Varying an antibody against lactoylglutathione lyase

Our target was lactoylglutathione lyase from Pseudoalteromonas, with this sequence: MQVDDIRVFVPCKNYQQSCDFYQALGFNVEPASGDLSIATSGECSLFLQRYYKKEFAENLMLQVCVLNINEAFNTISKLTHFDIRFEGIKQEPWGKVIYLWGPSGELLHITELN

The binder was an antibody Fv, which started as: VH: EVQLQESGAELMKPGASVKISCKATGYTFTLAFMEWIKQRPGHSLEWIGEINPLRGTTYYNEKVKGKVTFTADASSNTAYMQLSSLTSEDSAVYYCARDGPGDRYWGQGTTLTVSS VL: DIELTQSPATLSVTPGDSVSLSCRASQSVNENLHWYQQKSHESPRLLIKYATTLLSGIPSRFSGSGSGTDFTLSINSVETEDFGVYFCQQVYDDYSTFGGGTKLDIK

Computed backbone of the complex, before any changes:
Amino acid sequence: MQVDDIRVFVPCKNYQQSCDFYQALGFNVEPASGDLSIATSGECSLFLQRYYKKEFAENLMLQVCVLNINEAFNTISKLTHFDIRFEGIKQEPWGKVIYLWGPSGELLHITELN
Amino acid sequence: EVQLQESGAELMKPGASVKISCKATGYTFTLAFMEWIKQRPGHSLEWIGEINPLRGTTYYNEKVKGKVTFTADASSNTAYMQLSSLTSEDSAVYYCARDGPGDRYWGQGTTLTVSS
Amino acid sequence: DIELTQSPATLSVTPGDSVSLSCRASQSVNENLHWYQQKSHESPRLLIKYATTLLSGIPSRFSGSGSGTDFTLSINSVETEDFGVYFCQQVYDDYSTFGGGTKLDIK
């Protein structure tokens, strides 16, 4: 089996808020159907799904690699009316990381790799 | 095509236990939750709870906690609801329903009658 | 628990009338509300998912509107096959709930 691509489904508690959140992060968000949107940045994509179970969403972790962690922090700090939580920039052995909980509880490791 | 086939009608005495089954066909059983709903004659639908068949995780309405137990058997694509210590209050039609992405599907219902 | 209050409890109409059925939630459920039709001796039938999305095979005279706490099911030009009981269900919370139902009767 040769894998051609991997796509992640993000379950959305508030579908429109999640679409708006990922667009505010800089993704291009376009509907694929009545129950699904595709969020794209460069060659990376993920699905925003109109179907929510806490069990699925709150156990989801993604590493989102960025070129500049300080610019990412400034962007995230302006997202004050989404249901999100984030920590300040942390130095890890592999890079600088912002731990960001999205509006459905998904954990994003916003990472500038070394 | 998605189909949910429930077990047949049950006539039970107070204090007994009963196990109602729901056999799923037409989708991957472990990729959707199985929901259970109660309806007494002349009453509204009452959500009992649901099970994740993949992990066995259960969610119960607080009003029925201690009364019901959900299980699932992935090898037979069948979900089960066991009711214990039956009383006349348990006389109802019990539905299973698929709770997953896309459309929702319901079983035909299992009539439970509890009489002395 | 998120309570759903349906009104009216009973609605008597003549075929050809247009009707609106209300479902109100005790707190916001966003768009996470479904509408069902139930006829005597049958399991419920999903009509509308996520407040506004009509299922395939459901007549276009049915429509849904609303978000948050206030939801409406509309039937334009009721037909004799539409008589029965209509329920709403919220699927916003991990612990789902149903409304009390609205019975649509012939008058």

The site centred on the target's stretch from Q49 to F56, running from strand through loop into helix, together with loop residues K13, N14 and D35. I'll mark binder residues VH or VL, numbered sequentially along each chain. All structures and binding effects here were computed, not measured. Each variant was compared with the best design so far, which I'll call the parent sequence.

We begin with VH G100N, at a CDR-H3 glycine that grazed target Y51. In this variant, the predicted interaction was greatly weakened. No reliable binding arrangement emerged, so I can only infer that the loop needed glycine's small size or backbone freedom.

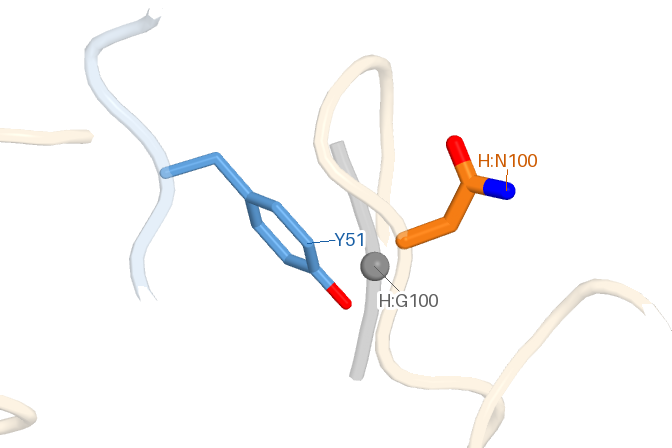
VH G100N is shown near target Y51, with the old residue gray, the new one orange and the target blue. Each close-up shows one of several predicted models, with close polar atoms joined by dashes; the discussion ignores those that don't recur across predictions.

VL D94F replaced a CDR-L3 aspartate lying against target K54. Basically, it pushed predicted binding downward. The complex could not be placed with confidence, but an acid plausibly suited this lysine-rich patch better than an aromatic ring did.

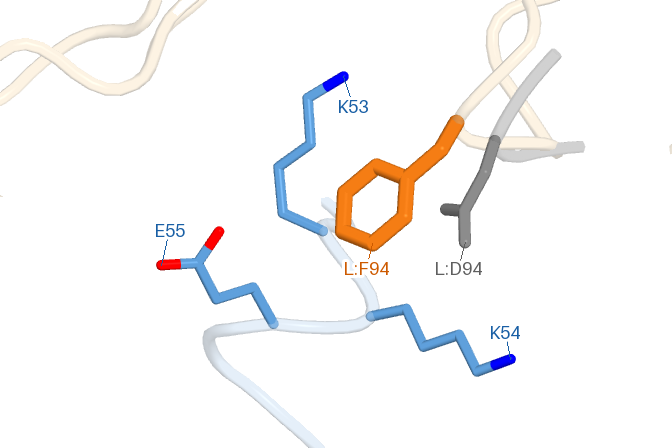
VL D94F is shown with target K53, K54 and E55.

VH F33P came with VH L54A. The CDR-H1 phenylalanine rested on target K53 and F56, while the CDR-H2 leucine had no consistent contact. Engineered into the parent sequence, the pair sharply loosened modelled binding, and the geometry was uncertain. Losing the ring may have mattered, though neither change was tested alone.

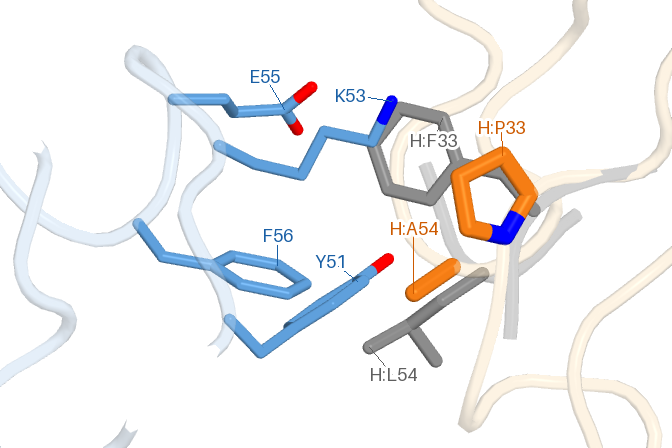
VH F33P and L54A are overlaid on the parent's pose, with target Y51, K53, E55 and F56.

Next came VH P101H with VL E31D and Y50I. The proline touched target Y51, the glutamate formed a salt bridge with target R50, and the tyrosine lay against that arginine and hydrogen-bonded to its backbone. Carrying these changes, the binder was severely impaired in predicted binding. It had no dependable pose, perhaps because three loops were disturbed at once.

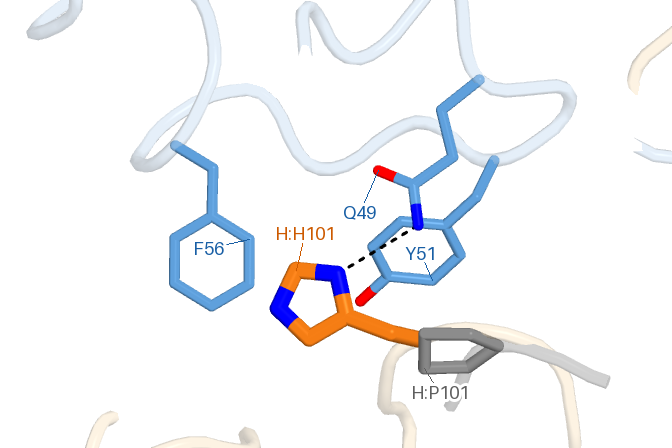
VH P101H is shown with target Q49, Y51 and F56.

VH G100D returned to the glycine beside target Y51. The bottom line was much poorer computed binding, with no settled complex. Since neutral asparagine had also fared badly, size or backbone shape seemed a likelier cause than charge.

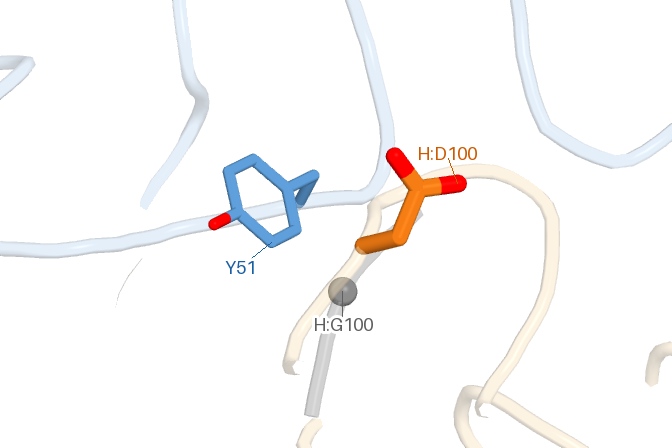
VH G100D is shown beside target Y51.

VL Y92L altered a CDR-L3 tyrosine that leaned on target K13. For this variant, predicted affinity improved, and it became the parent sequence. Leucine kept that contact, possibly fitting the lysine's hydrocarbon stem more comfortably. Meanwhile VH T57 and Y59 lost hydrogen bonds to target E55, so the contacts alone did not explain the gain.

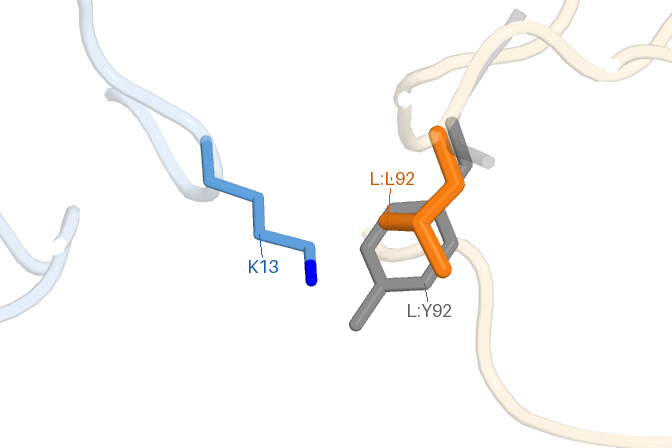
VL Y92L is shown beside target K13.

VH N52R replaced a CDR-H2 asparagine hydrogen-bonded to target E55. Here the modelled interaction was weakened, even though arginine lay against target E55 and F56 and made a salt bridge with the glutamate. Perhaps that pairing did not repay the cost of desolvating and ordering a long, charged side chain.

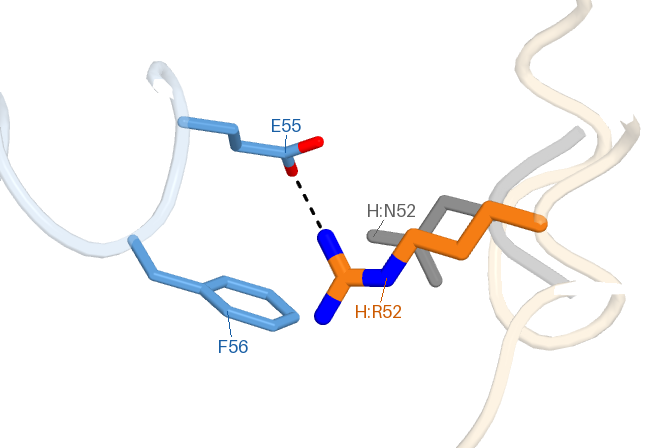
VH N52R is shown with target E55 and F56.

VH P101L changed only the proline against target Y51. It drove predicted binding far downward and left the pose unresolved. Leucine is also hydrophobic, which suggested that proline's compact ring or its constraint on the loop was what counted.

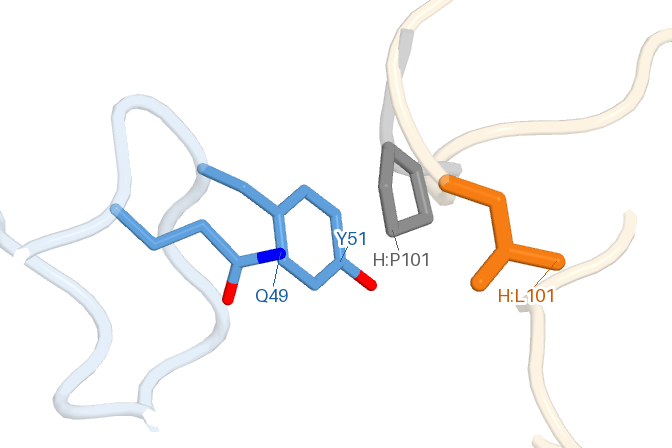
VH P101L is shown with target Q49 and Y51.

Another variant combined VH F33W and Y59M with VL N32D. The phenylalanine contacted target K53 and F56, the tyrosine now just brushed target E55, and the asparagine hydrogen-bonded to the backbone of target K13. Built into the parent sequence, these changes greatly loosened computed binding. Without a trustworthy structure, crowding by tryptophan and loss of asparagine's hydrogen-bond donor both remained possible causes.

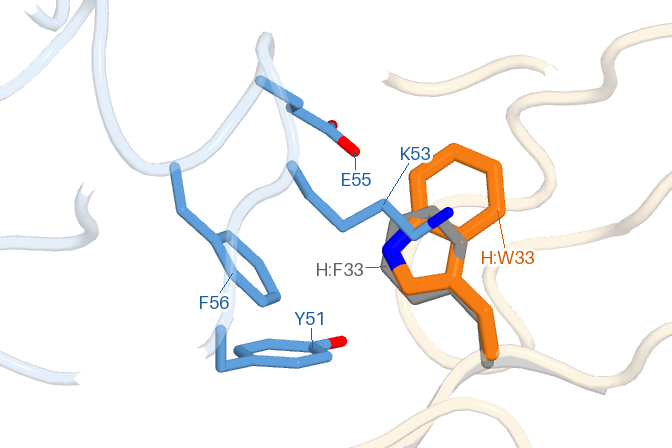
VH F33W is shown with target Y51, K53, E55 and F56.

VH G102D replaced another CDR-H3 glycine, this one in faint contact with target D35. Carrying it, the binder was predicted to be heavily impaired, and it found no convincing position. Repulsion between the aspartates was one possibility, and lack of room another.

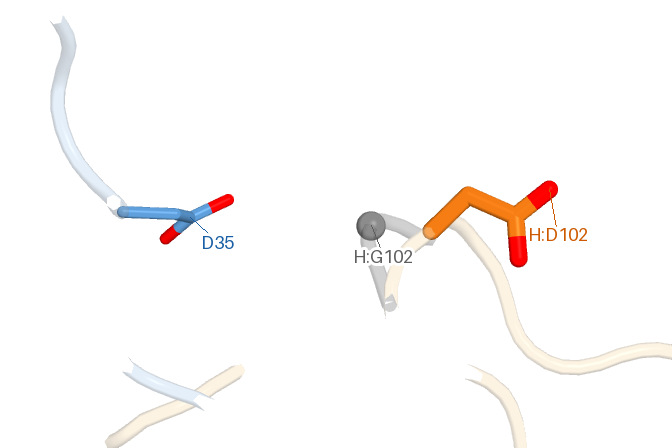
VH G102D is shown beside target D35.

VH G102F put an uncharged ring at that same glycine near target D35. The upshot was far poorer predicted binding, again without a clear pose. Charge could not explain both results, so this position probably needed to stay small or flexible.

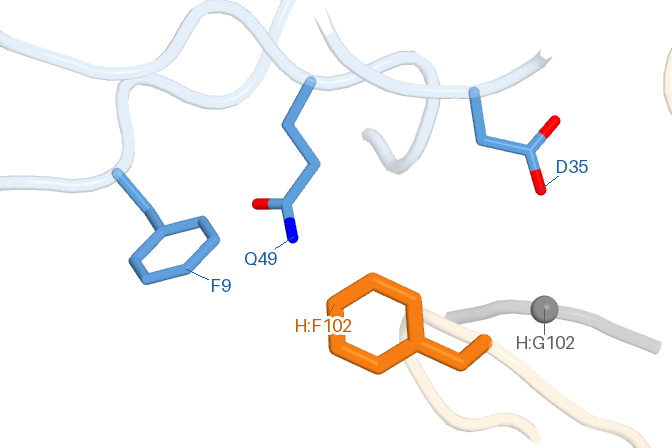
VH G102F is shown with target F9, D35 and Q49.

VH E50R and G100N were then joined with VL D94N. The glutamate had a salt bridge to target K53, the glycine skimmed target Y51, and the aspartate touched target K54 and hydrogen-bonded to its backbone. Predicted affinity declined steeply, and no reliable complex emerged. Putting a positive charge opposite a lysine probably hurt, but the glycine change had already been damaging alone.

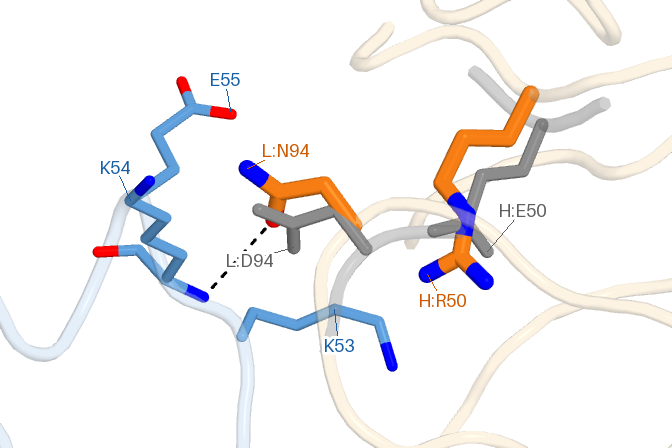
VL D94N and VH E50R are shown with target K53, K54 and E55.

Now consider VH N52R and Y59H with VL E31V. The asparagine hydrogen-bonded to target E55, which the tyrosine scarcely reached, and in this parent the CDR-L1 glutamate bonded to the backbone of target Y15. In this variant, the predicted interaction was strengthened, and all three changes were carried forward.

The arginine rested on target F56, the histidine grazed target E55, and the valine settled against target N14. VL Y50 moved its hydrogen bond from the backbone of target R50 to that of Y52 and gained contact with target Y51, while VL T53 met target R50. VH R55 lost a salt bridge to target E55, and VH D99 a backbone hydrogen bond to target Y51. Because VH N52R alone had hurt, the gain presumably depended on one or both companions, perhaps through this shift in fit.

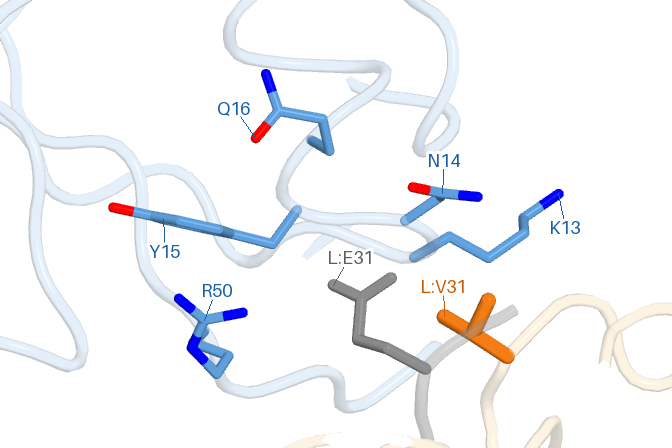
VL E31V is shown with target K13, N14, Y15, Q16 and R50.

VH R52N and T57S came next, with VL V31E. The arginine had touched target F56, the threonine lightly met target E55, and the valine lay on target N14. Together they pushed modelled binding sharply downward. Asparagine and serine both hydrogen-bonded to target E55, the glutamate paired with target R50, and the earlier backbone bonds returned, but the newer contacts of VL Y50 and T53 vanished. That suggested the packing was worth more than these polar bonds, although the serine's share could not be separated from that of the reversions.

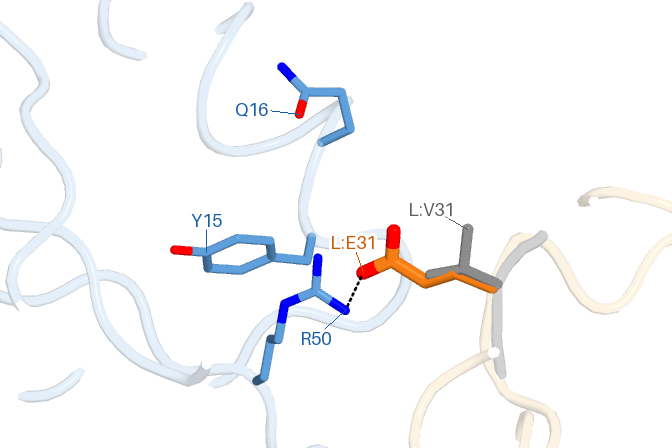
VL V31E is shown with target Y15, Q16 and R50, with the parent overlaid on the variant's pose.

VH G100Q and G102S were combined with VL K49V. The glycines sat at the fringes of target Y51 and D35, respectively, and the framework lysine formed a salt bridge with that aspartate. Introduced into the parent sequence, the changes greatly loosened predicted binding and left the geometry in doubt. This fitted the earlier glycine results, and removing the lysine may have added to the cost.

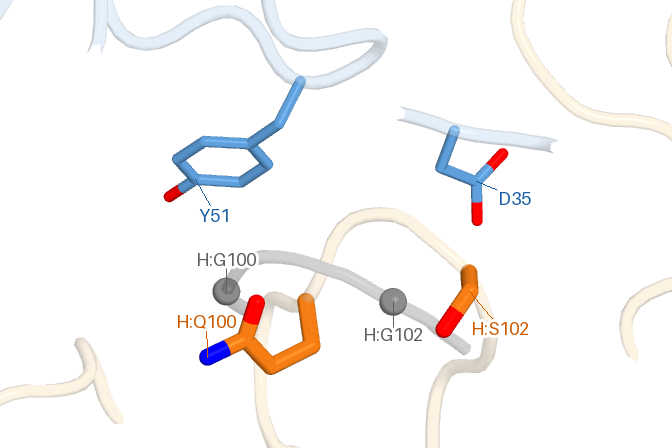
VH G100Q and G102S are overlaid on the parent's pose, with target D35 and Y51.

VL T53V and V91D changed a CDR-L2 threonine against target R50 and a CDR-L3 valine that hardly reached target Y52. Carrying both, the binder was improved in predicted binding and became the parent sequence. The new valine stayed against target R50, while the aspartate had no lasting target contact. VL N30 gained packing with target K13, and VL L92 with target Y52, although VH D103 approached the like-charged target D35. Snugger packing may have explained the gain, but neither change could be credited alone.

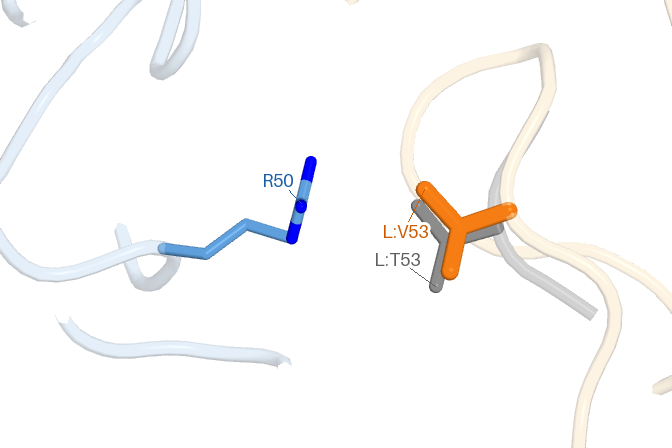
VL T53V is shown beside target R50.

VL V53S came with VL D94T. The valine touched target R50, while the aspartate lay against target K53 and K54 and hydrogen-bonded to the backbone of K54 and E55, close to the latter's negative charge. For this variant, computed affinity declined. Serine only skimmed target R50, threonine held no stable contact, and VL L92 and D93 lost their packing with target Y52 and K54. Either change could have slackened the fit.

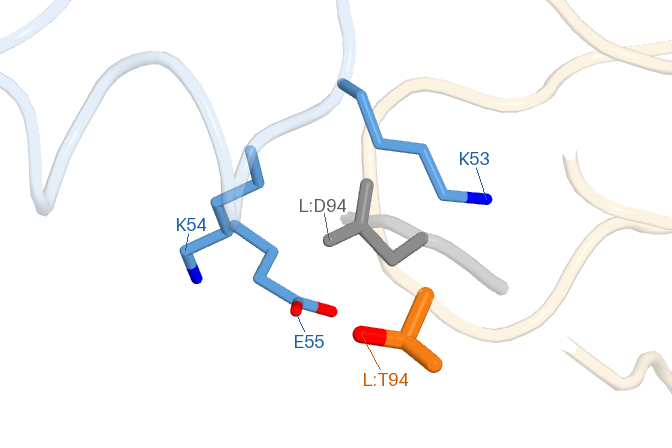
VL D94T is shown with target K53, K54 and E55.

VL D93E lengthened an aspartate that both nestled against target K54 and formed a salt bridge with it. The bottom line was that predicted binding was essentially unaffected, so the parent sequence stayed. Glutamate kept the salt bridge, suggesting that charge mattered more here than length.

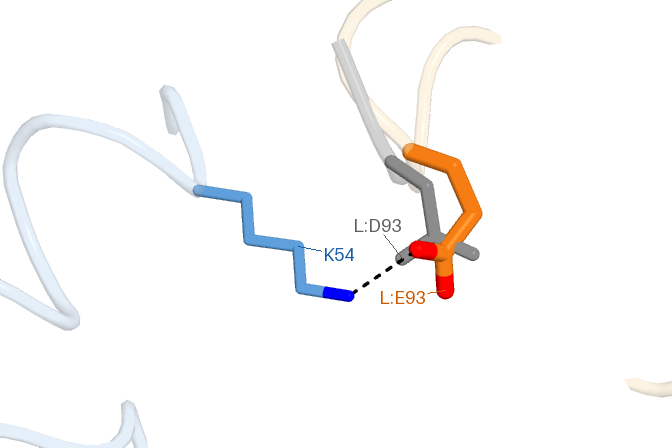
VL D93E is shown beside target K54.

The best design therefore carried VH N52R and Y59H with VL E31V, T53V, V91D and Y92L. It was predicted to bind far better than the start, with a confidently modelled interface. Its sequence was: VH: EVQLQESGAELMKPGASVKISCKATGYTFTLAFMEWIKQRPGHSLEWIGEIRPLRGTTHYNEKVKGKVTFTADASSNTAYMQLSSLTSEDSAVYYCARDGPGDRYWGQGTTLTVSS VL: DIELTQSPATLSVTPGDSVSLSCRASQSVNVNLHWYQQKSHESPRLLIKYATVLLSGIPSRFSGSGSGTDFTLSINSVETEDFGVYFCQQDLDDYSTFGGGTKLDIK

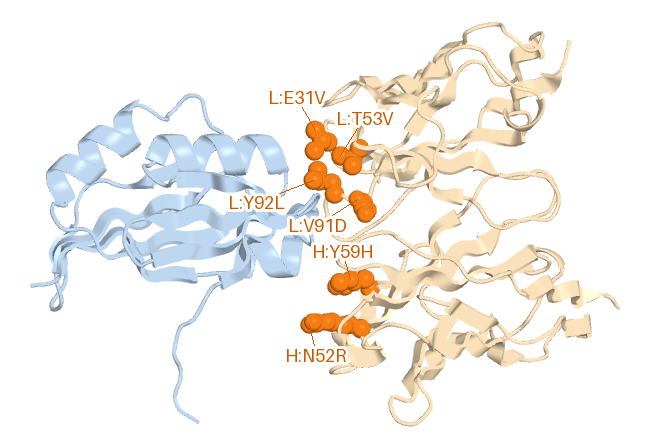
The final complex is shown with the target pale blue, the binder pale orange and the changed side chains as orange spheres.

So what did this target want? The predictions favored designs that kept complementary charges: VH E50 and D99 at target K53, an acid at VL 93 for target K54, and VL K49 at target D35. They also favored keeping aspartate at VL 94, along the backbone of target K54 and E55. Around those sat the aromatic VH F33 against target K53 and F56, VL Y50 against target R50, and the hydrogen-bonding VL N30 and N32 at target N14 and K13.

Leucine was favored over tyrosine at VL 92. Valines at VL 31 and 53 and histidine at VH 59 were supported only in combinations, as was arginine at VH 52, which hurt alone. Most clearly, the predictions favored leaving VH G100, P101 and G102 intact beside target Y51 and D35, and they argued against assuming that an extra salt bridge or hydrogen bond would make a better binder.